The target is the outer membrane protein assembly factor BamE, from unclassified Betaproteobacteria.

Target sequence: MYTRALILMAALLCALPATAADPAPRGMPFEVYIRLEHGMTEGELVLRAGKPDHQSWDNVREGLKSYYYFPTLANPFITTISLRSGRIVDIERTRKTL

Starting binder: GRRIRILAFVRSEETARRLVGLFEGVEGARIRVEYFEKYDLYLVEVDAPTVDPDTMDTALTIPDGDLFFFYDRVIEQ

Modelled complex:
């Protein structure tokens, strides 16, 4: 009895998160983008804009890293944030070309 | 020196594999592939010293509906 119930409960729990998932990238809203500043810390960037959709090192020894916020239907721009040693040093926003 | 970084966001594994095969022919290229399960997107990331225009044109020949976004930038190192 309990073994069958545990299997059914595990299967039910696994199914629920999948139906609630947001399939779209996060992106960066314009109102967040316009408030970003050079020198802002990585922690504050994540607090305001959320985790990036992708990140990649540009130069590990120099502490250079790029955050990417993907285009979405509501916000058709890729926003690239360049970080040096955990602080913003460049902000680029490029419209998705159709 | 300078490197070119390419981010190719595609919806099918077949297109991602084809892009990998294409960029494997580029001297000095480093290629990474990542699947984003929540978005059902494949990212093909390429870092290379240079990429000739014919290779870029070939990379952009992607079936309708497969391309989510194609982005390139210059990285100073």
């Amino acid at each position: 009895m309990y073994t069958r119930a545990l299997i059914l409960m595990a299967a039910l729990l696994c199914a629920l998160p999948a139906t609630a998932a947001d399939p779209a990238p996060r992106g960066m809203p314009f109102e967040v983008y316009i408030r970003l500043e050079h020198g802002m810390t990585e922690g504050e960037l994540v607090l305001r804009a959320g985790k990036p959709d992708h990140q990649s090192w540009d130069n590990v020894r120099e502490g250079l890293k790029s955050y990417y916020y993907f285009p979405t239907l509501a916000n058709p721009f890729i926003t690239t944030i360049s970080l040096r040693s955990g602080r913003i040093v460049d902000i680029e926003r490029t419209r998705k070309t159709l | 020196g300078r490197r070119i970084r390419i981010l190719a966001f595609v919806r099918s594994e077949e297109t991602a594999r084809r892009l990998v095969g294409l960029f494997e022919g580029v001297e000095g290229a480093r290629i990474r592939v990542e699947y984003f399960e929540k978005y059902d997107l494949y990212l093909v990331e390429v870092d290379a010293p240079t990429v000739d225009p014919d290779t870029m044109d070939t990379a952009l020949t992607i079936p309708d509906g497969d391309l989510f976004f194609f982005y390139d930038r210059v990285i100073e190192q």

Every structure and outcome below was computed with a structural model, so the effects are plausible but untested by experiment.

## Trial 1: L7V

L7V, in the binder's first strand, was predicted to leave binding about unchanged. Leucine had packed against the target's Y68, whereas the shorter valine made no lasting contact. The binder also settled into a different pose, so this did not show that the contact was dispensable in the original one. The starting design was retained.

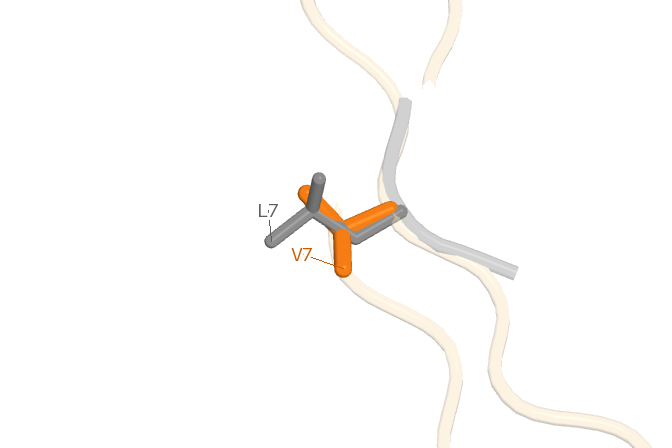
L7V, with the old binder laid onto the new pose and no target residue near enough to draw; in the close-ups, old side chains are gray, new ones orange and target residues blue. These views use one predicted model apiece and draw its polar contacts as dashes; the text goes by what most predictions agree on, which may be fewer bonds.

## Trial 2: R32N and F68E

Together, R32N in the second strand and F68E in the fourth were predicted to destabilize the complex. The binder's R32 had hydrogen-bonded to the target's S56, and its F68 had rested on the target's P25. The variant could not be placed reliably. Either shortening the arginine or replacing an aromatic ring with a charge could have been responsible, and both mutations were dropped.

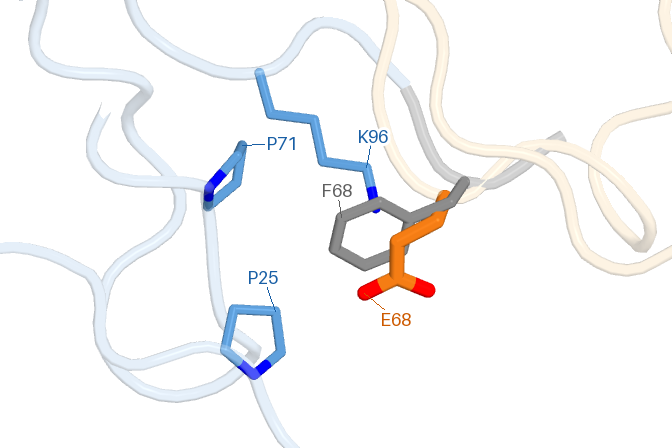
F68E near the target's P25, P71 and K96, with the variant laid onto the earlier pose.

## Trial 3: L60R and Y71L

With L60R and Y71L, the binder was predicted to bind much more tightly. Position 60, in the second helix, had no steady contact with the target before or after. On the fourth strand, Y71 had packed on the target's I78 and hydrogen-bonded to T80; leucine lay against Y68 and T94 instead. The binder's R73 also gained a salt bridge to the target's E92. A compact hydrophobic side chain may have fitted this sheet surface better, although neither mutation was tested alone. Both were carried forward.

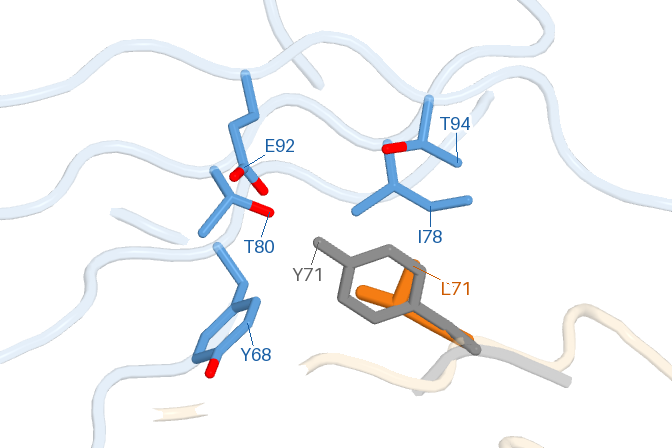
Y71L among the target's Y68, I78, T80, E92 and T94.

## Trial 4: F69Y

F69Y was predicted to destabilize the complex severely. This fourth-strand phenylalanine had nestled among the target's F70, P71, I78 and K96, and with tyrosine the model found no convincing pose. Perhaps the added hydroxyl had neither room nor a hydrogen-bonding partner there. Phenylalanine stayed.

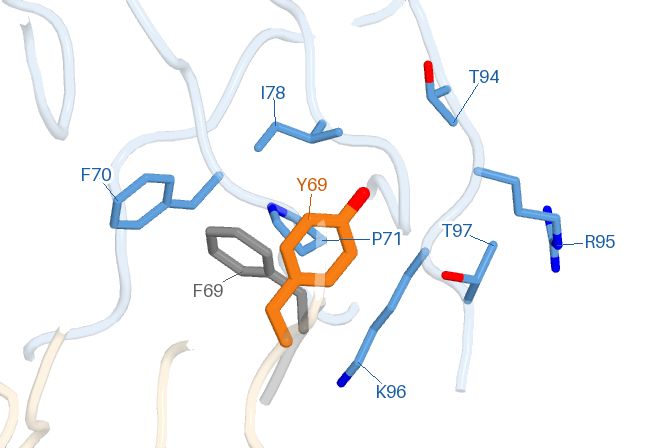
F69Y beside the target's F70, P71, I78 and T94 to T97.

## Trial 5: R73E

The charge reversal R73E gave a binder predicted to bind far more weakly. From the fourth strand, R73 had hydrogen-bonded to the target's S66 and Y68, packed on T80 and paired with E92. No dependable pose emerged with glutamate, which lacks arginine's reach and donor groups and would probably be repelled by E92. It was discarded.

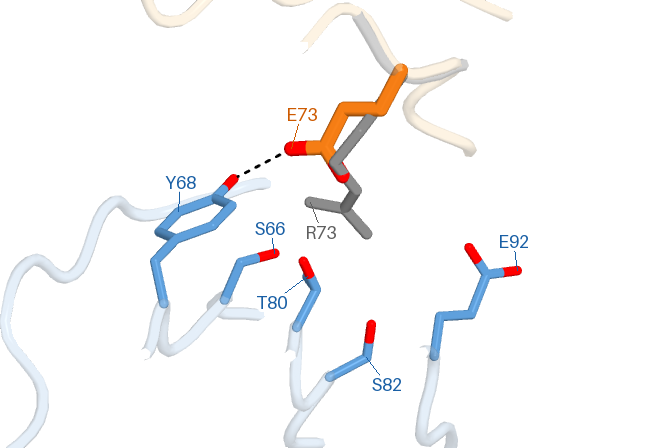
R73E with the target's S66, Y68, T80, S82 and E92.

## Trial 6: R73I

R73I was also predicted to destabilize the complex greatly, and was not kept. Its placement on the target was uncertain. Isoleucine suits a strand and brings no negative charge, but cannot hydrogen-bond to the target's S66 and Y68. Losing arginine's polar interactions therefore seemed costly even without repulsion.

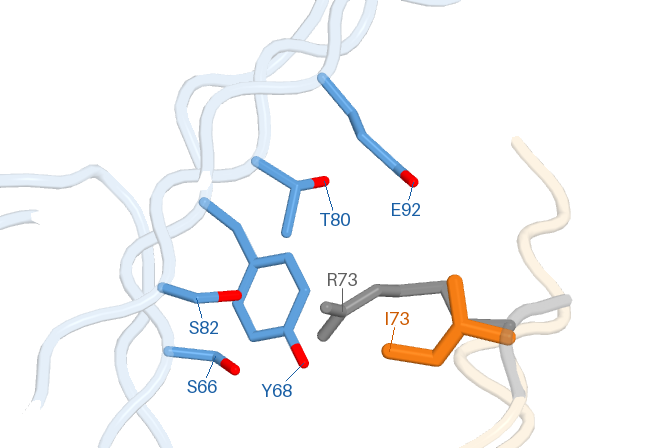
R73I against the target's S66, Y68, T80, S82 and E92.

## Trial 7: Q77L

Much weaker binding was predicted for Q77L, at the binder's C-terminus. Glutamine had only grazed the target's N59 and L64, and leucine just brushed N59. These marginal contacts did not explain so large an effect. Glutamine was retained.

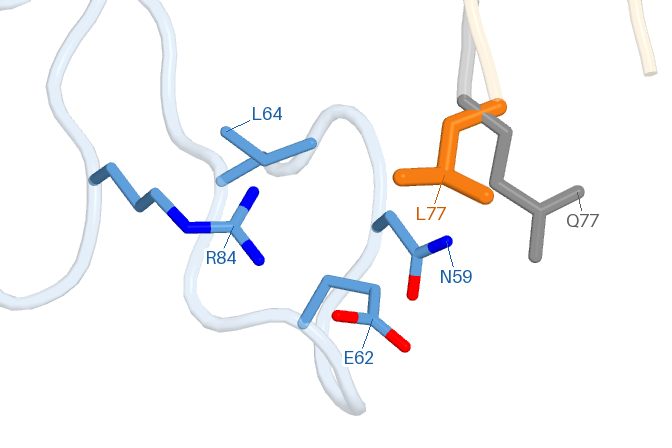
Q77L near the target's N59, E62, L64 and R84.

## Trial 8: R73S

R73S was predicted to destabilize the complex markedly. Serine, though polar, was apparently too short to reach arginine's partners and made no sustained contact. The binder's R3 also lost its hydrogen bond to the backbone of the target's D58, and L71 came off the target's T94. The binder's Q77 picked up a bond to the D58 backbone, but the variant was set aside.

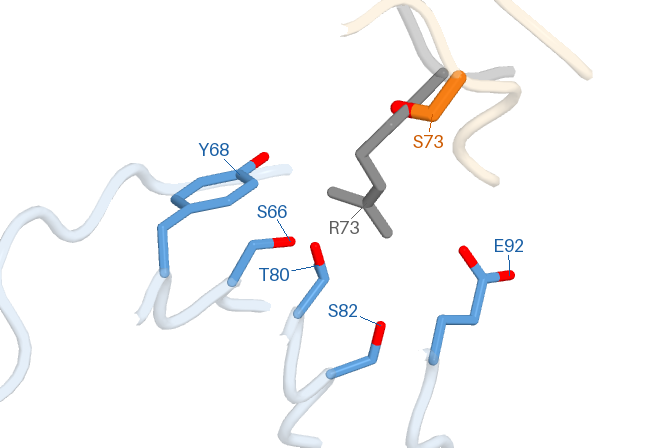
R73S with the target's S66, Y68, T80, S82 and E92.

## Trial 9: E34T and R73Y

Combining E34T with R73Y produced a binder predicted to bind far more weakly. E34, on the second strand, had only skimmed the target's H54, while R73 had been well engaged. The variant had no trustworthy pose. Earlier trials made the loss of arginine the likelier cause, but the effects could not be separated, and neither mutation was kept.

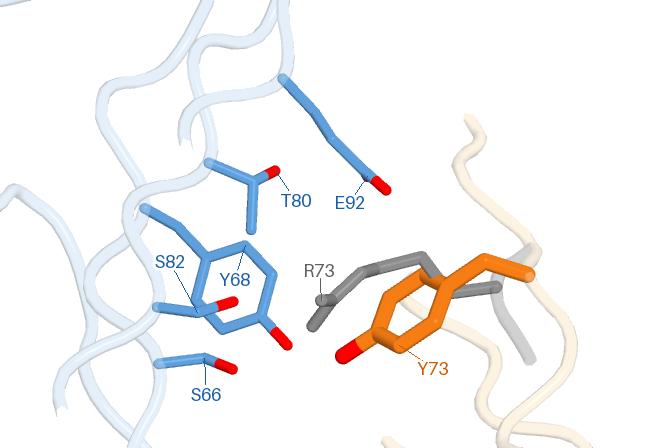
R73Y near the target's S66, Y68, T80, S82 and E92, with the variant laid onto the earlier pose.

## Trial 10: L43A

Trimming the third strand with L43A was predicted to destabilize the complex substantially. Leucine had packed on the target's H54, which alanine did not reach. The binder's F9 and F36 now touched H54, and its F68 met the target's F70, but F36 left that ring and R32 lost its bond to the target's S56. The neighbors appeared to shift around a gap without compensating for it, and leucine stayed.

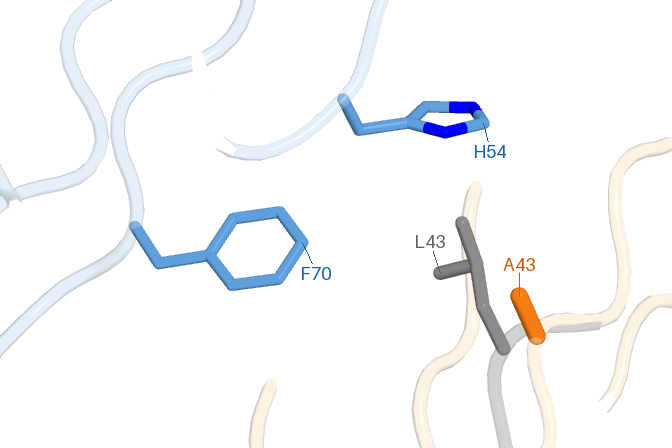
L43A beside the target's H54 and F70.

## Trial 11: K38N

K38N, in a binder loop, was predicted to stabilize the complex. Lysine had packed against the target's P23, and asparagine made only glancing contact with it. The contacts thus offered no explanation, though asparagine often suits turns and may have favored the loop's shape. This became the best design so far.

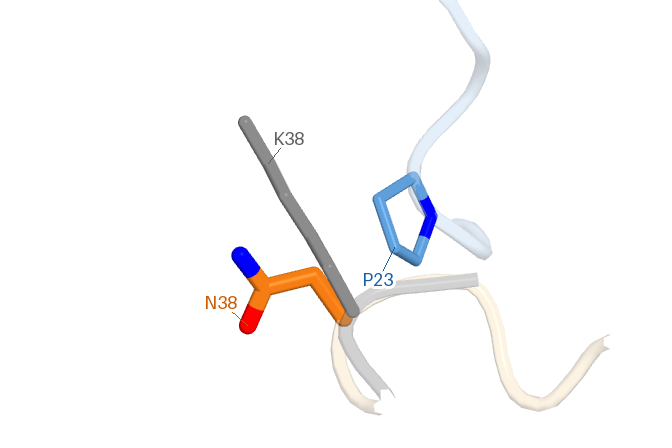
K38N next to the target's P23.

## Trial 12: L7I and R73Q

The variant carrying L7I and R73Q was predicted to bind much more weakly. Isoleucine still packed on the target's Y68. Glutamine kept arginine's hydrogen bond and packing with Y68, but lost S66 and T80. The binder's F36 also left the target's F70, and its F68 lost a backbone bond to the target's K96. Glutamine's shorter reach was a plausible cause, though L7I could have contributed. Both were dropped.

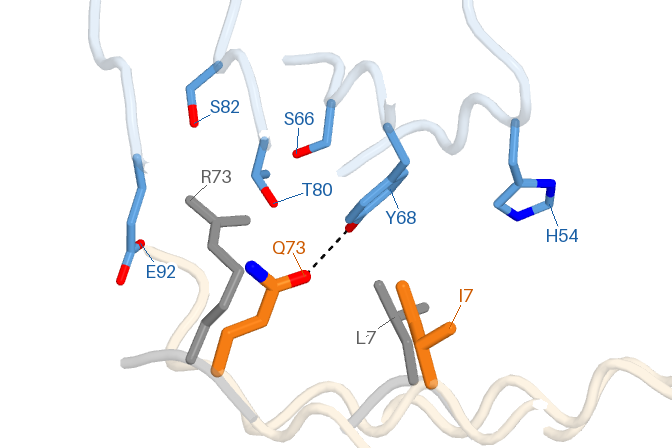
R73Q and L7I with the target's H54, S66, Y68, T80, S82 and E92.

## Trial 13: L71E

A large destabilization of the complex was predicted for L71E. Glutamate exchanged leucine's packing on the target's Y68 and T94 for contacts with I78 and K96, including a salt bridge to the lysine. Meanwhile, the binder's F36, L67 and F68 came away from the target's F70, L98 and P71, respectively. The new ion pair apparently could not repay the lost packing, so leucine remained.

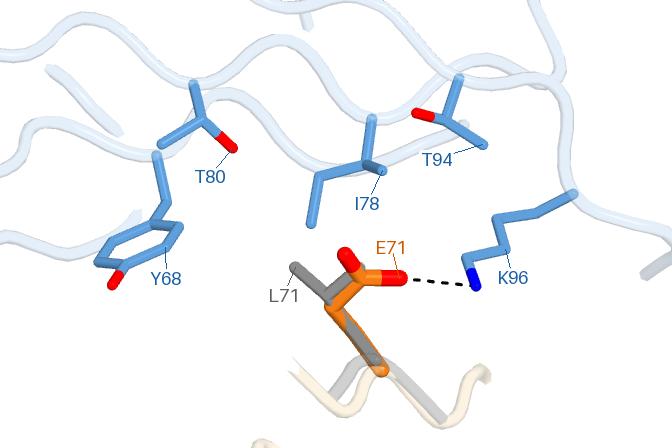
L71E among the target's Y68, I78, T80, T94 and K96.

## Trial 14: R5V

With R5V in the first strand, the binder was predicted to bind far more weakly. Arginine had formed a salt bridge with the target's D58 and hydrogen-bonded to Y68 and the backbone of W57. Valine hardly reached Y68 and could replace none of this polar chemistry, which probably accounted for the loss. Arginine was kept.

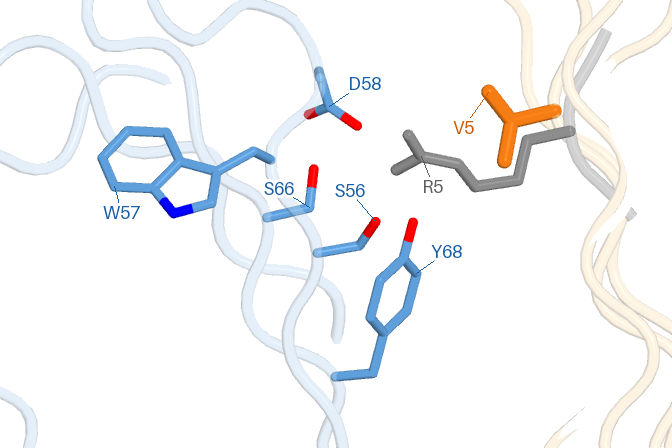
R5V with the target's S56, W57, D58, S66 and Y68.

## Trial 15: L7A

L7A was predicted to destabilize the complex sharply, and was rejected. Leucine had lain on the target's Y68, and with alanine the model could not settle on a pose. Since valine had been tolerated in an earlier design, albeit in another pose, the position may have needed some hydrophobic bulk rather than leucine specifically.

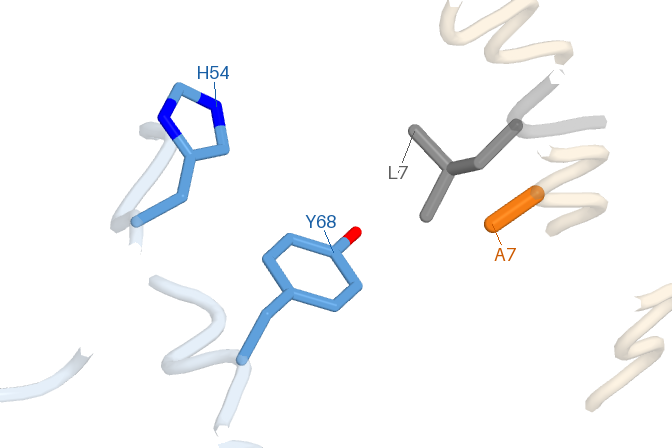
L7A near the target's H54 and Y68.

## Trial 16: L71Q

Weaker binding was predicted for L71Q, though the loss was smaller than with glutamate. Glutamine gave up the target's Y68 and T94 to pack on I78 and hydrogen-bond to T80, much as the original tyrosine had. This suggested that nonpolar packing against Y68 was worth more here than a polar bond. Leucine again stayed.

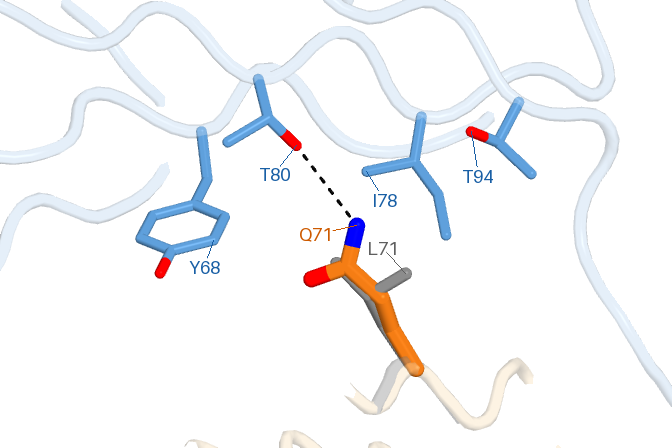
L71Q with the target's Y68, I78, T80 and T94.

## Trial 17: F36K

F36K, on the second strand, was predicted to stabilize the complex. Phenylalanine had packed on the target's F70. Lysine preserved that contact, also lay against H54, and hydrogen-bonded to H54 and the backbone of D53. Its hydrocarbon stem and amino tip seemed to suit this mixed surface. The binder's R3 gained a bond to the target's W57 backbone and packing on D58, although the binder's Y39 left the target's A24 and its E37 approached the like-charged D22. The mutation was carried forward.

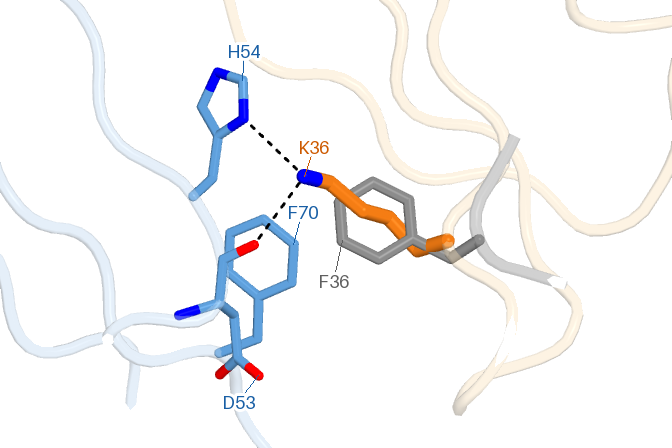
F36K with the target's D53, H54 and F70, the old binder laid onto the new pose.

## Trial 18: R17I and I75H

R17I together with I75H was predicted to destabilize the complex strongly. Position 17, in the first helix, stayed clear of the target, and histidine at 75, on the fourth strand, packed on the target's D58 as isoleucine had. However, the binder's R3 lost its packing on D58 and its bonds to the W57 and D58 backbone, while L71 regained the target's T94. Histidine may have disturbed R3, but R17I could not be excluded. Neither was kept.

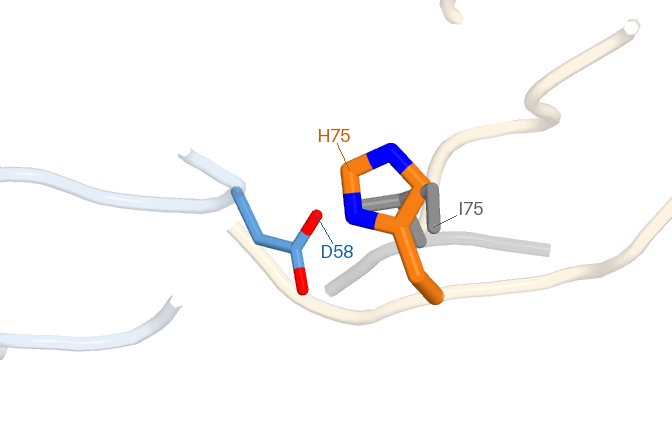
I75H beside the target's D58.

## The final design and what the target favors

The best design came from trial 17. It carried F36K, K38N, L60R and Y71L, had a confidently modelled interface, and was predicted to bind much more tightly than the starting binder.

Final binder: GRRIRILAFVRSEETARRLVGLFEGVEGARIRVEYKENYDLYLVEVDAPTVDPDTMDTARTIPDGDLFFFLDRVIEQ

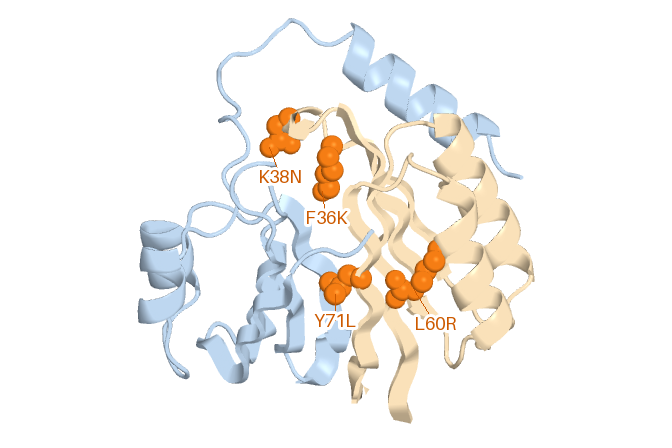
The final complex, with the target pale blue, the binder pale orange and side chains that differ from the start as orange spheres.

The predictions favored long, positively charged side chains at the target's polar sites: binder R5 at the target's W57, D58 and Y68, R73 at S66 and Y68, and K36 at D53 and H54. The binder's R3 and R32 added hydrogen bonds near the target's S56 to D58, though neither was mutated alone.

Hydrophobic packing carried much of the rest, with binder L7 and L71 on the target's Y68, L43 on H54 and F70, and F69 among F70, P71, I78 and K96. At the periphery, asparagine was preferred to lysine at binder position 38, and glutamine to leucine at 77, for reasons the contacts left unclear.

On the binder, the predictions argued against replacing R5 or R73, cutting L7 or L43 down to alanine, adding a hydroxyl to F69, or putting a polar side chain at 71, even one that gained a hydrogen bond or salt bridge.